Reshaping an antibody against a Rho-binding antiterminator

The target is a Rho-binding antiterminator from Cyanophyceae, or possibly one domain of it. The site spans several strands and their neighboring loops, mixing charged and nonpolar side chains.

Target sequence: MDDYRLVDCGFHDQLEALSTLRQTCQITYRNVVKESVAEELVEVRTQIIDVYAANKADFLKLSDGTEIRLDRLLSVDGKPICFTQA

Starting antibody Fv: VH: QVQLVQSGAEVKKPGASVKLSCKASGYTFTNSLFNWVRQAPGQGLEWIGRIDPFDGETSYAQKFQGRATLTADESTSTAYMELSSLRSEDTAVYFCARRLLTNEPGIREYWGQGTLVTVSS VL: DIQMTQSPSSLSASVGDRVTITCRASQSIEIFLNWYQQKPGKAPKLLIYAASFLGSGVPSRFSGSGSGTDFTLTISSLQPEDFATYYCQQHFEGPWTFGQGTKVEIK

Folding the sequences together gives this model.
């Protein structure tokens, strides 16, 4: 079980802008649903179709239906994920 | 199946320009970036820049800003790097590289075979 | 620019040895560090992405660790095909920069 880390407001705003514009972007993220094996990375060129909150965490939804908790992102368009300070 | 085939070796004089090609096959040309990296004889690797063939956006290392120009031609599936005002320290093997961006797990990266550029008087 | 410093610059080892190579960044790059293998006359090959994730098809004897400024590449049991030069590379921010390389030679 993994505690959610809050993503920086500016980075979150960038994700919402990409979603609103349906702008194609490159996303690298951790595949955290695999049990008992090392995490695997996925790197994809896609569109974000939604950014939403659920269960005290923020998520994005990709055009293929994939849903990603924001703190599992590594980068978007080559820009590293940014977290809030305590 | 995925291949990056680079143009042949070049010999140039100082002050000249060179334009290198990187022909891609086996993967959608516009779906991932092309990175360019060089390696001088007996030296380490140095990043030059990248181009997104989807929209032509480029980014360059500051050292190459104004001298390097990256372009991409979807109709021929070829990425190009032009370097102007050549000096002897530009003698190097120049590589192109790209990653496959798929929804499958795992990071896959492919490199061309490299092109030697020799700059001498 | 973020400077990447590798150590050692070279080492001699025998088949079967455990080999450790280190890389230090001049500022925090979080986990955004790759490791490459390069053999003479060949293009570099991606071994490790983002500090610890194996590239596709890379043997499990290779592993990476670290975060922030200090990173390690480990080869658990050196094989004949592993004699090469190894480079770390940061992809935290542009320009992407490489370490000077570590040459692993046969003893």
């Amino acid at each position: 079980m993994d505690d959610y880390r809050l993503v920086d407001c500016g980075f979150h705003d960038q994700l919402e802008a990409l979603s609103t514009l349906r702008q194609t972007c490159q996303i690298t993220y951790r595949n955290v649903v695999k049990e008992s094996v090392a995490e695997e990375l996925v790197e994809v060129r896609t569109q974000i179709i939604d950014v939403y909150a659920a269960n005290k965490a923020d998520f994005l939804k990709l055009s293929d239906g994939t849903e990603i908790r924001l703190d599992r992102l590594l980068s978007v368009d080559g820009k590293p994920i940014c977290f809030t300070q305590a | 199946q995925v291949q990056l085939v680079q143009s042949g070796a070049e010999v140039k004089k100082p002050g000249a320009s060179v334009k290198l090609s990187c022909k891609a096959s086996g993967y959608t040309f516009t779906n991932s970036l092309f990175n360019w990296v060089r390696q001088a004889p007996g030296q380490g690797l140095e990043w030059i820049g990248r181009i997104d063939p989807f929209d032509g956006e480029t980014s360059y290392a500051q050292k190459f800003q104004g001298r390097a120009t990256l372009t991409a031609d979807e109709s021929t599936s070829t990425a190009y790097m032009e370097l102007s005002s050549l000096r002897s320290e530009d003698t190097a093997v120049y590589f192109c590289a790209r990653r496959l961006l798929t929804n499958e797990p795992g990071i896959r990266e492919y490199w061309g075979q490299g092109t030697l550029v020799t700059v001498s008087s | 620019d973020i400077q990447m410093t590798q150590s050692p610059s070279s080492l001699s080892a025998s088949v079967g040895d455990r080999v450790t190579i280190t890389c230090r960044a001049s500022q925090s790059i979080e986990i955004f560090l790759n490791w490459y293998q390069q053999k003479p006359g060949k293009a570099p090959k991606l071994l490790i992405y983002a500090a610890s994730f194996l590239g596709s098809g890379v043997p499990s004897r290779f592993s990476g660790s670290g975060s922030g400024t200090d990173f390690t590449l480990t080869i658990s049991s050196l094989q004949p095909e592993d004699f090469a030069t190894y480079y770390c590379q940061q992809h935290f921010e542009g320009p992407w920069t490489f370490g000077q390389g570590t040459k692993v030679e046969i003893k």

Every structure and binding outcome here is a computational prediction, not a measurement. Binder residues are labelled heavy or light and numbered sequentially along each chain, without an antibody numbering scheme. Each variant is built from and compared with the baseline, the best design so far.

Variant 1. Heavy Phe54 in CDR-H2 rests on target Thr24, while light Ile31 in CDR-L1 makes no stable contact. Do heavy Phe54→Glu and light Ile31→Thr improve binding? Result: No, predicted binding is far worse, and the starting design remains the baseline. No reliable pose emerges, but a carboxylate may be a poor substitute for the ring's packing surface.

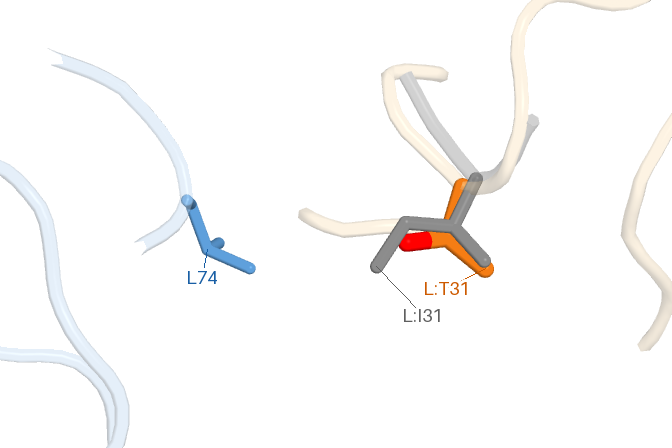
Light Ile31→Thr on the baseline pose near target Leu74, with the old side chain gray, the new one orange and the target blue. In every panel, a dashed line is a polar contact in that particular model; the description keeps to bonds found in a majority of the models.

Variant 2. In CDR-H3, heavy Leu101 nestles among target Gln26, Glu43, Val44 and Arg45, and heavy Gly106 forms a backbone hydrogen bond with target Leu41. Which way do heavy Leu101→Gln and Gly106→Leu shift affinity? Result: Sharply downward, by prediction, so neither is kept. The binder's placement is uncertain. Glutamine may spoil nonpolar packing, or leucine may strain a backbone shape that glycine allows.

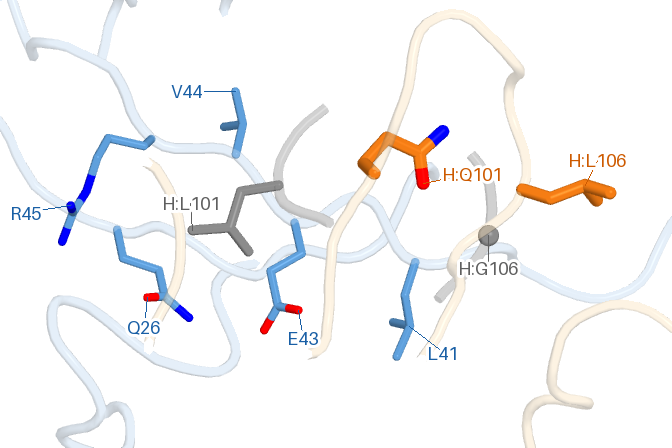
Heavy Leu101→Gln and Gly106→Leu on the baseline pose, with target Gln26, Leu41 and Glu43.

Variant 3. In CDR-H3, heavy Glu104 grazes target Val42, and heavy Pro105 lies against target Glu40. True or false: heavy Glu104→Trp and Pro105→Glu strengthen binding? Result: False; modelled binding is much weaker, and the baseline stands. The new contacts are unclear, but losing proline could loosen the loop while putting a negative charge beside target Glu40.

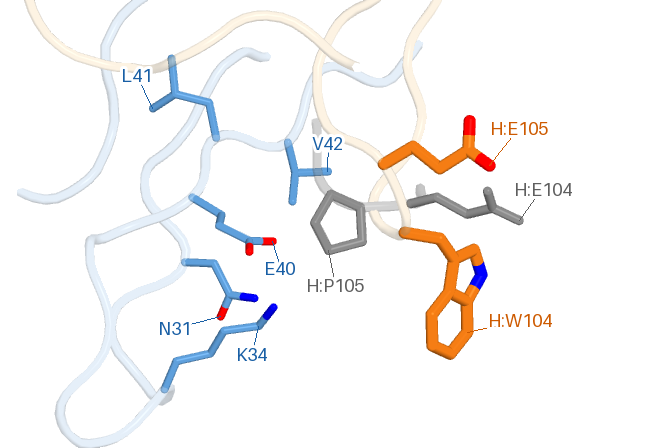
Heavy Glu104→Trp and Pro105→Glu on the baseline pose, with target Glu40 and Val42.

Variant 4. Heavy Thr102 pairs its backbone with that of target Glu43, near where heavy Pro105 meets target Glu40. Do heavy Thr102→Met and Pro105→Tyr weaken the interaction? Result: Yes, the predicted interaction weakens greatly, and both are dropped. There is no dependable pose, though larger side chains might disturb how CDR-H3 lines up with the target strand.

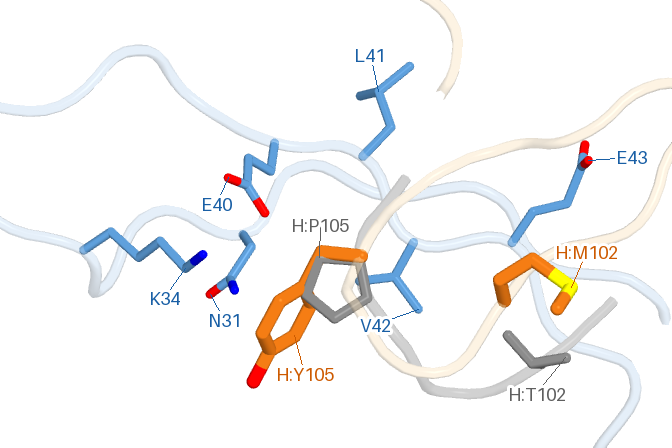
Heavy Thr102→Met and Pro105→Tyr on the baseline pose, along target Glu40 through Glu43.

Variant 5. Light Phe53 in CDR-L2 covers target Arg30, Glu39 and Leu41, while heavy Leu101 sits by target Gln26 and Val44. What follows from heavy Leu101→Ser and light Phe53→Leu? Result: Computed binding becomes far weaker, leaving the baseline unchanged. The pose is unresolved, but both swaps shrink a contacting side chain and probably cost packing.

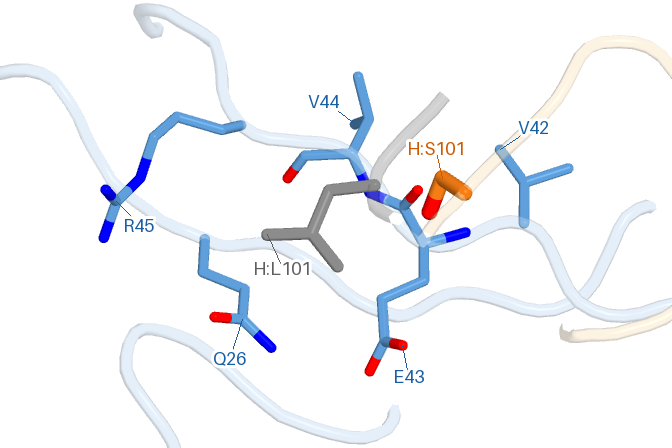
Heavy Leu101→Ser on the baseline pose, with target Gln26 and Val42 through Arg45.

Variant 6. Heavy Phe54 touches target Thr24, and heavy Leu101 touches target Gln26 and Glu43 through Arg45. Do heavy Phe54→Val and Leu101→Ala make a better binder? Result: No, it is predicted to bind worse and is set aside. Its contacts are uncertain, but nonpolar character without the original bulk seems insufficient at one or both positions.

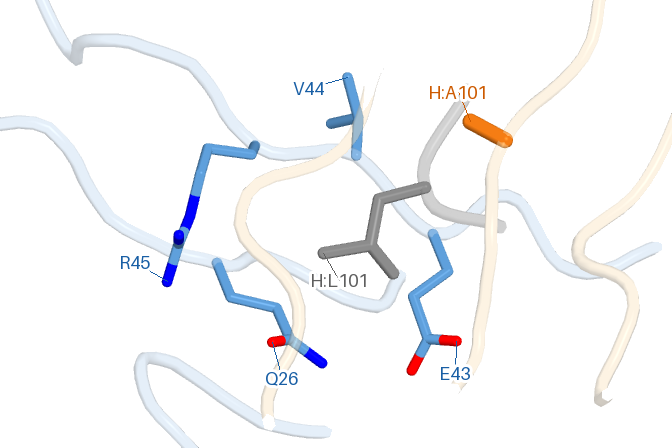
Heavy Leu101→Ala on the baseline pose, with target Gln26, Val44 and Arg45.

Variant 7. Heavy Asn103 brushes target Val42 and Val44, light Phe53 meets target Arg30, Glu39 and Leu41, and light His91 in CDR-L3 has no lasting contact. Where do heavy Asn103→Thr, light Phe53→Tyr and light His91→Trp move affinity? Result: Strongly upward in the prediction, and all three enter the baseline. Light Trp91 now lies against target Ser75 and Pro80. Light Tyr53 hydrogen-bonds to target Glu39 while keeping its other partners, and heavy Thr103 remains a glancing contact. Elsewhere, heavy Leu33 reaches target Gln26, light Glu30 forms a salt bridge with target Arg5, and heavy Asp52 nears the like-charged target Asp77. Heavy Thr30 loses its backbone hydrogen bond to target Arg45, and light Phe92 its packing against target Pro80. The broad tryptophan ring plausibly fills unused space, though no swap can be credited alone.

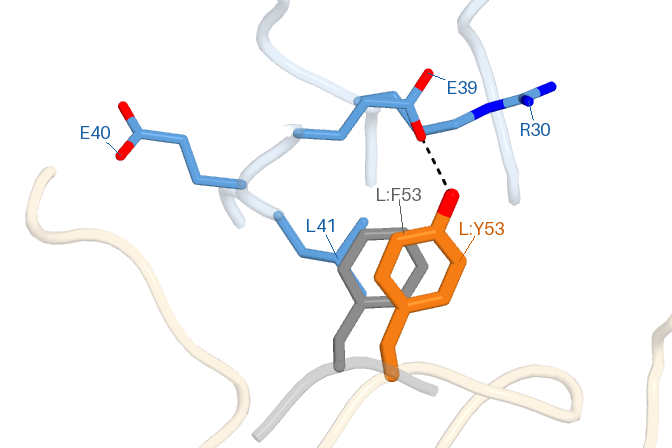
Light Phe53→Tyr beside target Arg30, Glu39 and Leu41.

Variant 8. Light Tyr53 hydrogen-bonds to target Glu39, and light Trp96 in CDR-L3 skims target Gly78. True or false: light Tyr53→Phe and Trp96→Leu strengthen binding? Result: True, predicted binding improves, and both are carried forward. Light Phe53 still covers target Arg30 and Leu41, while light Leu96 has no stable partner on the target. The hydrogen bond looks dispensable, but these contacts do not explain the gain.

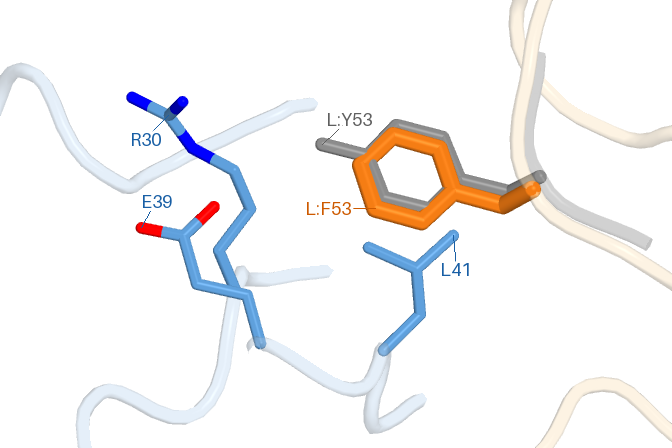
Light Tyr53→Phe beside target Arg30, Glu39 and Leu41.

Variant 9. Heavy Ser32 has no steady contact, heavy Arg50 grazes target Asp77 and Gly78, and light Tyr49, a framework residue, presses on target Thr28 and Leu41. Do heavy Ser32→Tyr, heavy Arg50→Ile and light Tyr49→Asn weaken the interaction? Result: Yes, the computed loss is large, and the baseline holds. With no clear pose, lost aromatic cover over target Leu41 is only one possible cause.

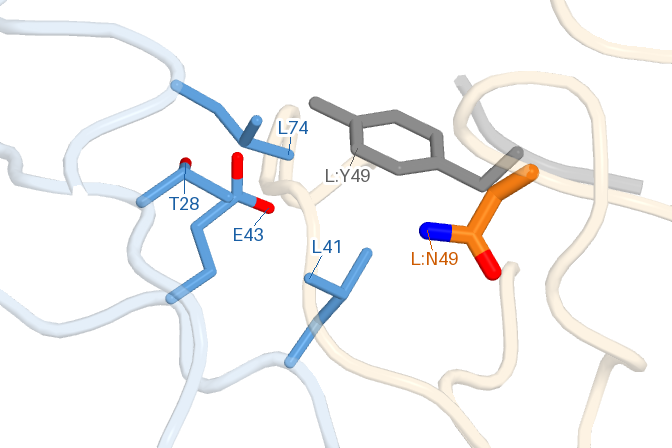
Light Tyr49→Asn on the baseline pose, with target Thr28 and Leu41.

Variant 10. Heavy Asp52 in CDR-H2 forms a salt bridge with target Arg45, while heavy Leu100 in CDR-H3 makes no consistent contact. What consequence do heavy Asp52→Ser and Leu100→Tyr have? Result: Modelled binding becomes stronger, and both join the baseline. Neither new residue steadily touches the target, but heavy Phe54 spreads onto target Cys25 and Gln26, and heavy Glu57 gains a salt bridge with target Lys79. Removing a negative charge near target Asp77 may let CDR-H2 settle closer, though the tyrosine could also help indirectly.

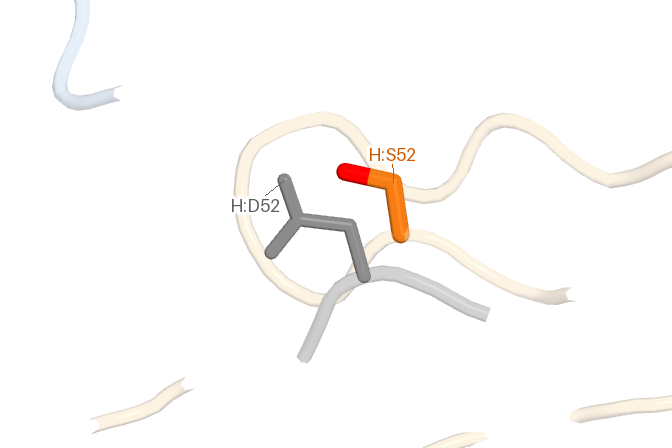
Heavy Asp52→Ser, with the earlier binder laid onto the new pose.

Variant 11. Heavy Leu101 still fits against target Gln26 and Glu43 through Arg45, and light Ile31 now brushes target Leu74. Do heavy Leu101→Phe and light Ile31→Thr improve binding? Result: No, binding is expected to be far worse, and neither is retained. The arrangement is uncertain, but a rigid ring may not fit where branched leucine does.

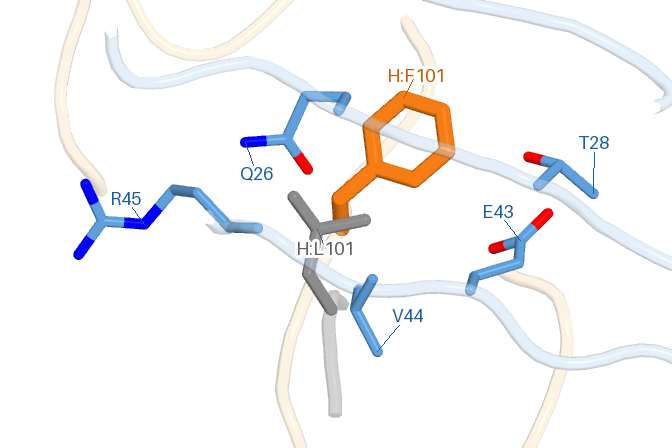
Heavy Leu101→Phe among target Gln26, Thr28 and Glu43 through Arg45.

Variant 12. Heavy Leu33 in CDR-H1 contacts target Gln26 and Asp77, heavy Arg99 forms a salt bridge with target Glu43, and light Tyr49 covers target Thr28 and Leu41. Which way do heavy Leu33→Gln, heavy Arg99→His and light Tyr49→Thr shift affinity? Result: Predicted affinity falls steeply, so the baseline stays. No trustworthy pose emerges. Shorter, mostly neutral histidine probably cannot keep the salt bridge, and the other swaps may sacrifice packing.

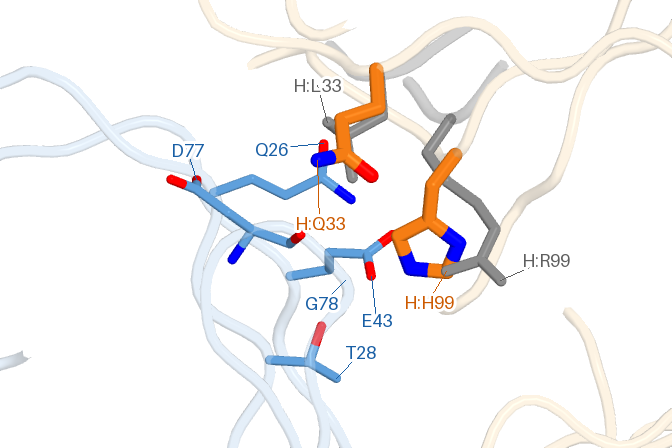
Heavy Leu33→Gln and Arg99→His on the baseline pose, with target Gln26, Glu43 and Asp77.

Variant 13. Heavy Leu101 lies by target Gln26 and Val44, and light Trp91 on target Ser75 and Pro80. True or false: heavy Leu101→Asn and light Trp91→Met strengthen binding? Result: False; computed binding is much weaker, and both are discarded. The new contacts are unknown, but a small polar amide and a flexible chain may each offer too little packing surface.

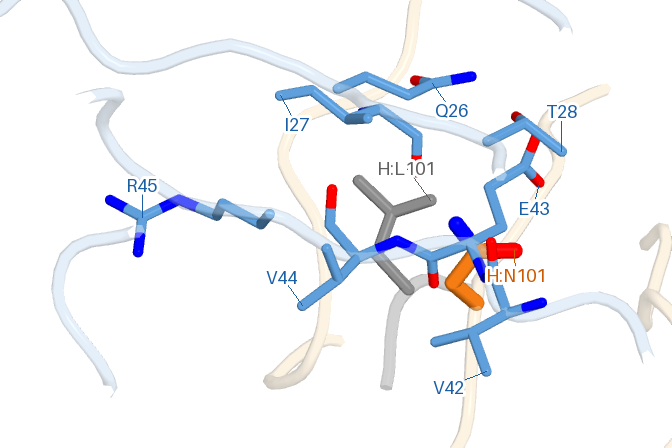
Heavy Leu101→Asn on the baseline pose, with target Gln26, Glu43 and Val44.

Variant 14. Heavy Pro105 meets target Glu40, and light Phe53 meets target Arg30 and Leu41. Do heavy Pro105→Val and light Phe53→Lys weaken the interaction? Result: Yes, severely in the prediction, and the baseline is unchanged. The pose is doubtful. Lysine could repel target Arg30, and valine lacks proline's restraint on the loop.

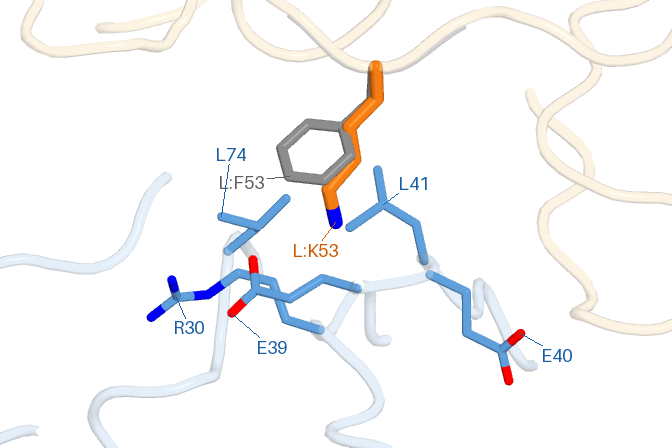
Light Phe53→Lys on the baseline pose, with target Arg30, Glu39 and Leu41.

Variant 15. Heavy Ile107 sits against target Leu41 and Glu43, heavy Arg50 skims target Gly78 and Lys79, and light Phe92 just reaches target Pro80. What do heavy Arg50→Phe, heavy Ile107→Thr and light Phe92→Tyr do to binding? Result: Modelled binding becomes far weaker, and none is kept. Thinner packing at heavy position 107 is a reasonable suspect, but there is no settled pose to confirm it.

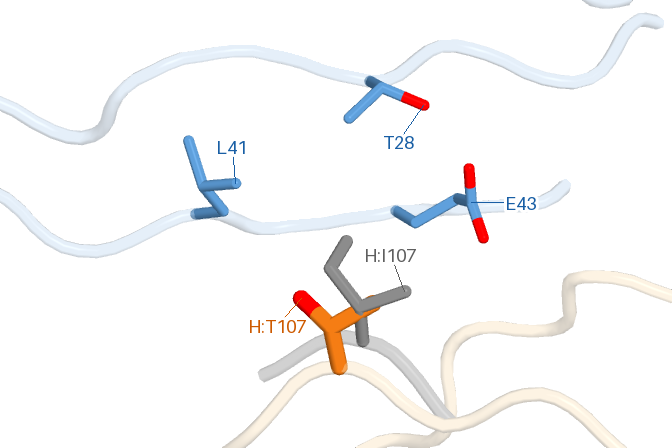
Heavy Ile107→Thr on the baseline pose, with target Thr28, Leu41 and Glu43.

Variant 16. Heavy Phe54 spans target Thr24, Cys25, Gln26 and Arg45, and heavy Asp55 grazes target Gln23. Do heavy Phe54→Glu and Asp55→Thr make a better binder? Result: No, predicted binding is far worse, and the baseline remains. Heavy Glu54 forms a salt bridge with target Arg45 but packs only against target Thr24, while heavy Thr55 keeps the same faint contact. The charge pair apparently cannot replace the ring's broad coverage.

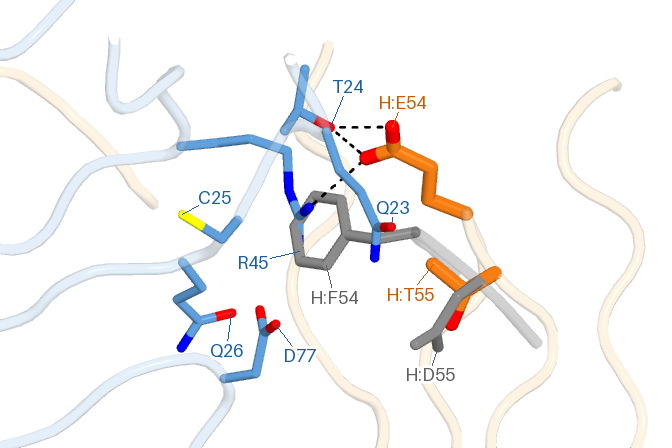
Heavy Phe54→Glu and Asp55→Thr near target Gln23 through Gln26 and Arg45.

Variant 17. Heavy Asn31 brushes target Arg45, heavy Arg50 skims target Gly78 and Lys79, and light Tyr49 covers target Thr28 and Leu41. Where do heavy Asn31→Trp, heavy Arg50→His and light Tyr49→Ser move affinity? Result: Far downward, as computed, so none is adopted. Heavy Trp31 makes a backbone hydrogen bond to target Arg45, and light Phe53 gains packing against target Glu40. However, heavy His50 has no steady contact, light Ser49 scarcely reaches target Leu41, and heavy Leu33 loses its hold on target Gln26 and Asp77. The lost packing probably outweighs the additions.

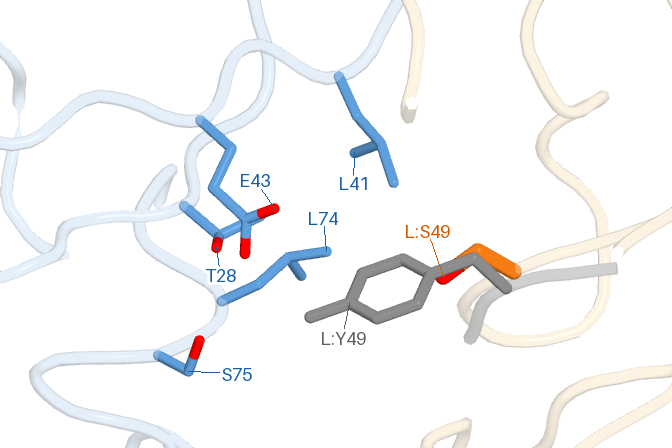
Light Tyr49→Ser near target Thr28, Leu41 and Leu74.

The best design is variant 10, predicted to bind far better than the start, with a confidently modelled interface. It carries heavy Asp52→Ser, Leu100→Tyr and Asn103→Thr, plus light His91→Trp and Trp96→Leu.

Final sequence: VH: QVQLVQSGAEVKKPGASVKLSCKASGYTFTNSLFNWVRQAPGQGLEWIGRISPFDGETSYAQKFQGRATLTADESTSTAYMELSSLRSEDTAVYFCARRYLTTEPGIREYWGQGTLVTVSS VL: DIQMTQSPSSLSASVGDRVTITCRASQSIEIFLNWYQQKPGKAPKLLIYAASFLGSGVPSRFSGSGSGTDFTLTISSLQPEDFATYYCQQWFEGPLTFGQGTKVEIK

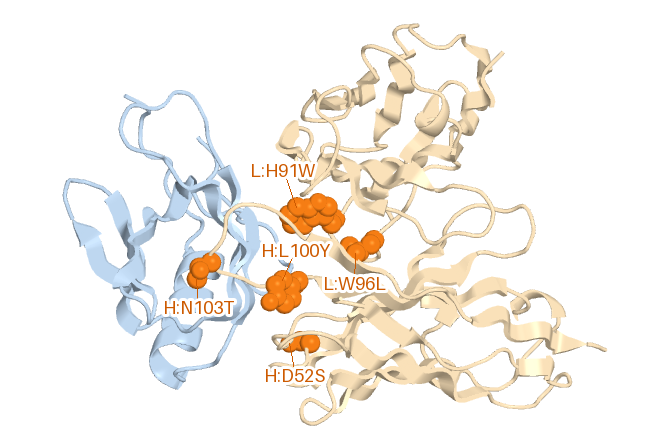
The final complex, with the target pale blue, the binder pale orange and side chains that differ from the start as orange spheres.

The predictions favor a CDR-H3 that pairs with the target strand through the backbones of heavy Thr102 and Gly106, keeps heavy Pro105, and sets positively charged heavy Arg99 against target Glu43. They also favor branched nonpolar side chains at heavy Leu101 and Ile107. Every variant replacing heavy Leu101 with a smaller, polar or aromatic residue fares worse, although each carries another swap too.

Around that loop, the favored surface is largely aromatic: heavy Phe54 over target Thr24 through Gln26, light Tyr49 and Phe53 around target Leu41, and light Phe32 and Trp91 on target Pro80. Heavy Leu33 adds packing at target Gln26, and heavy Glu57 a charge pair with target Lys79. The hydroxyl at light position 53 and the acid at heavy position 52 appear expendable. The predictions argue against shrinking or charging the contacting rings, disturbing the shape of CDR-H3, or trading broad packing for an isolated polar bond.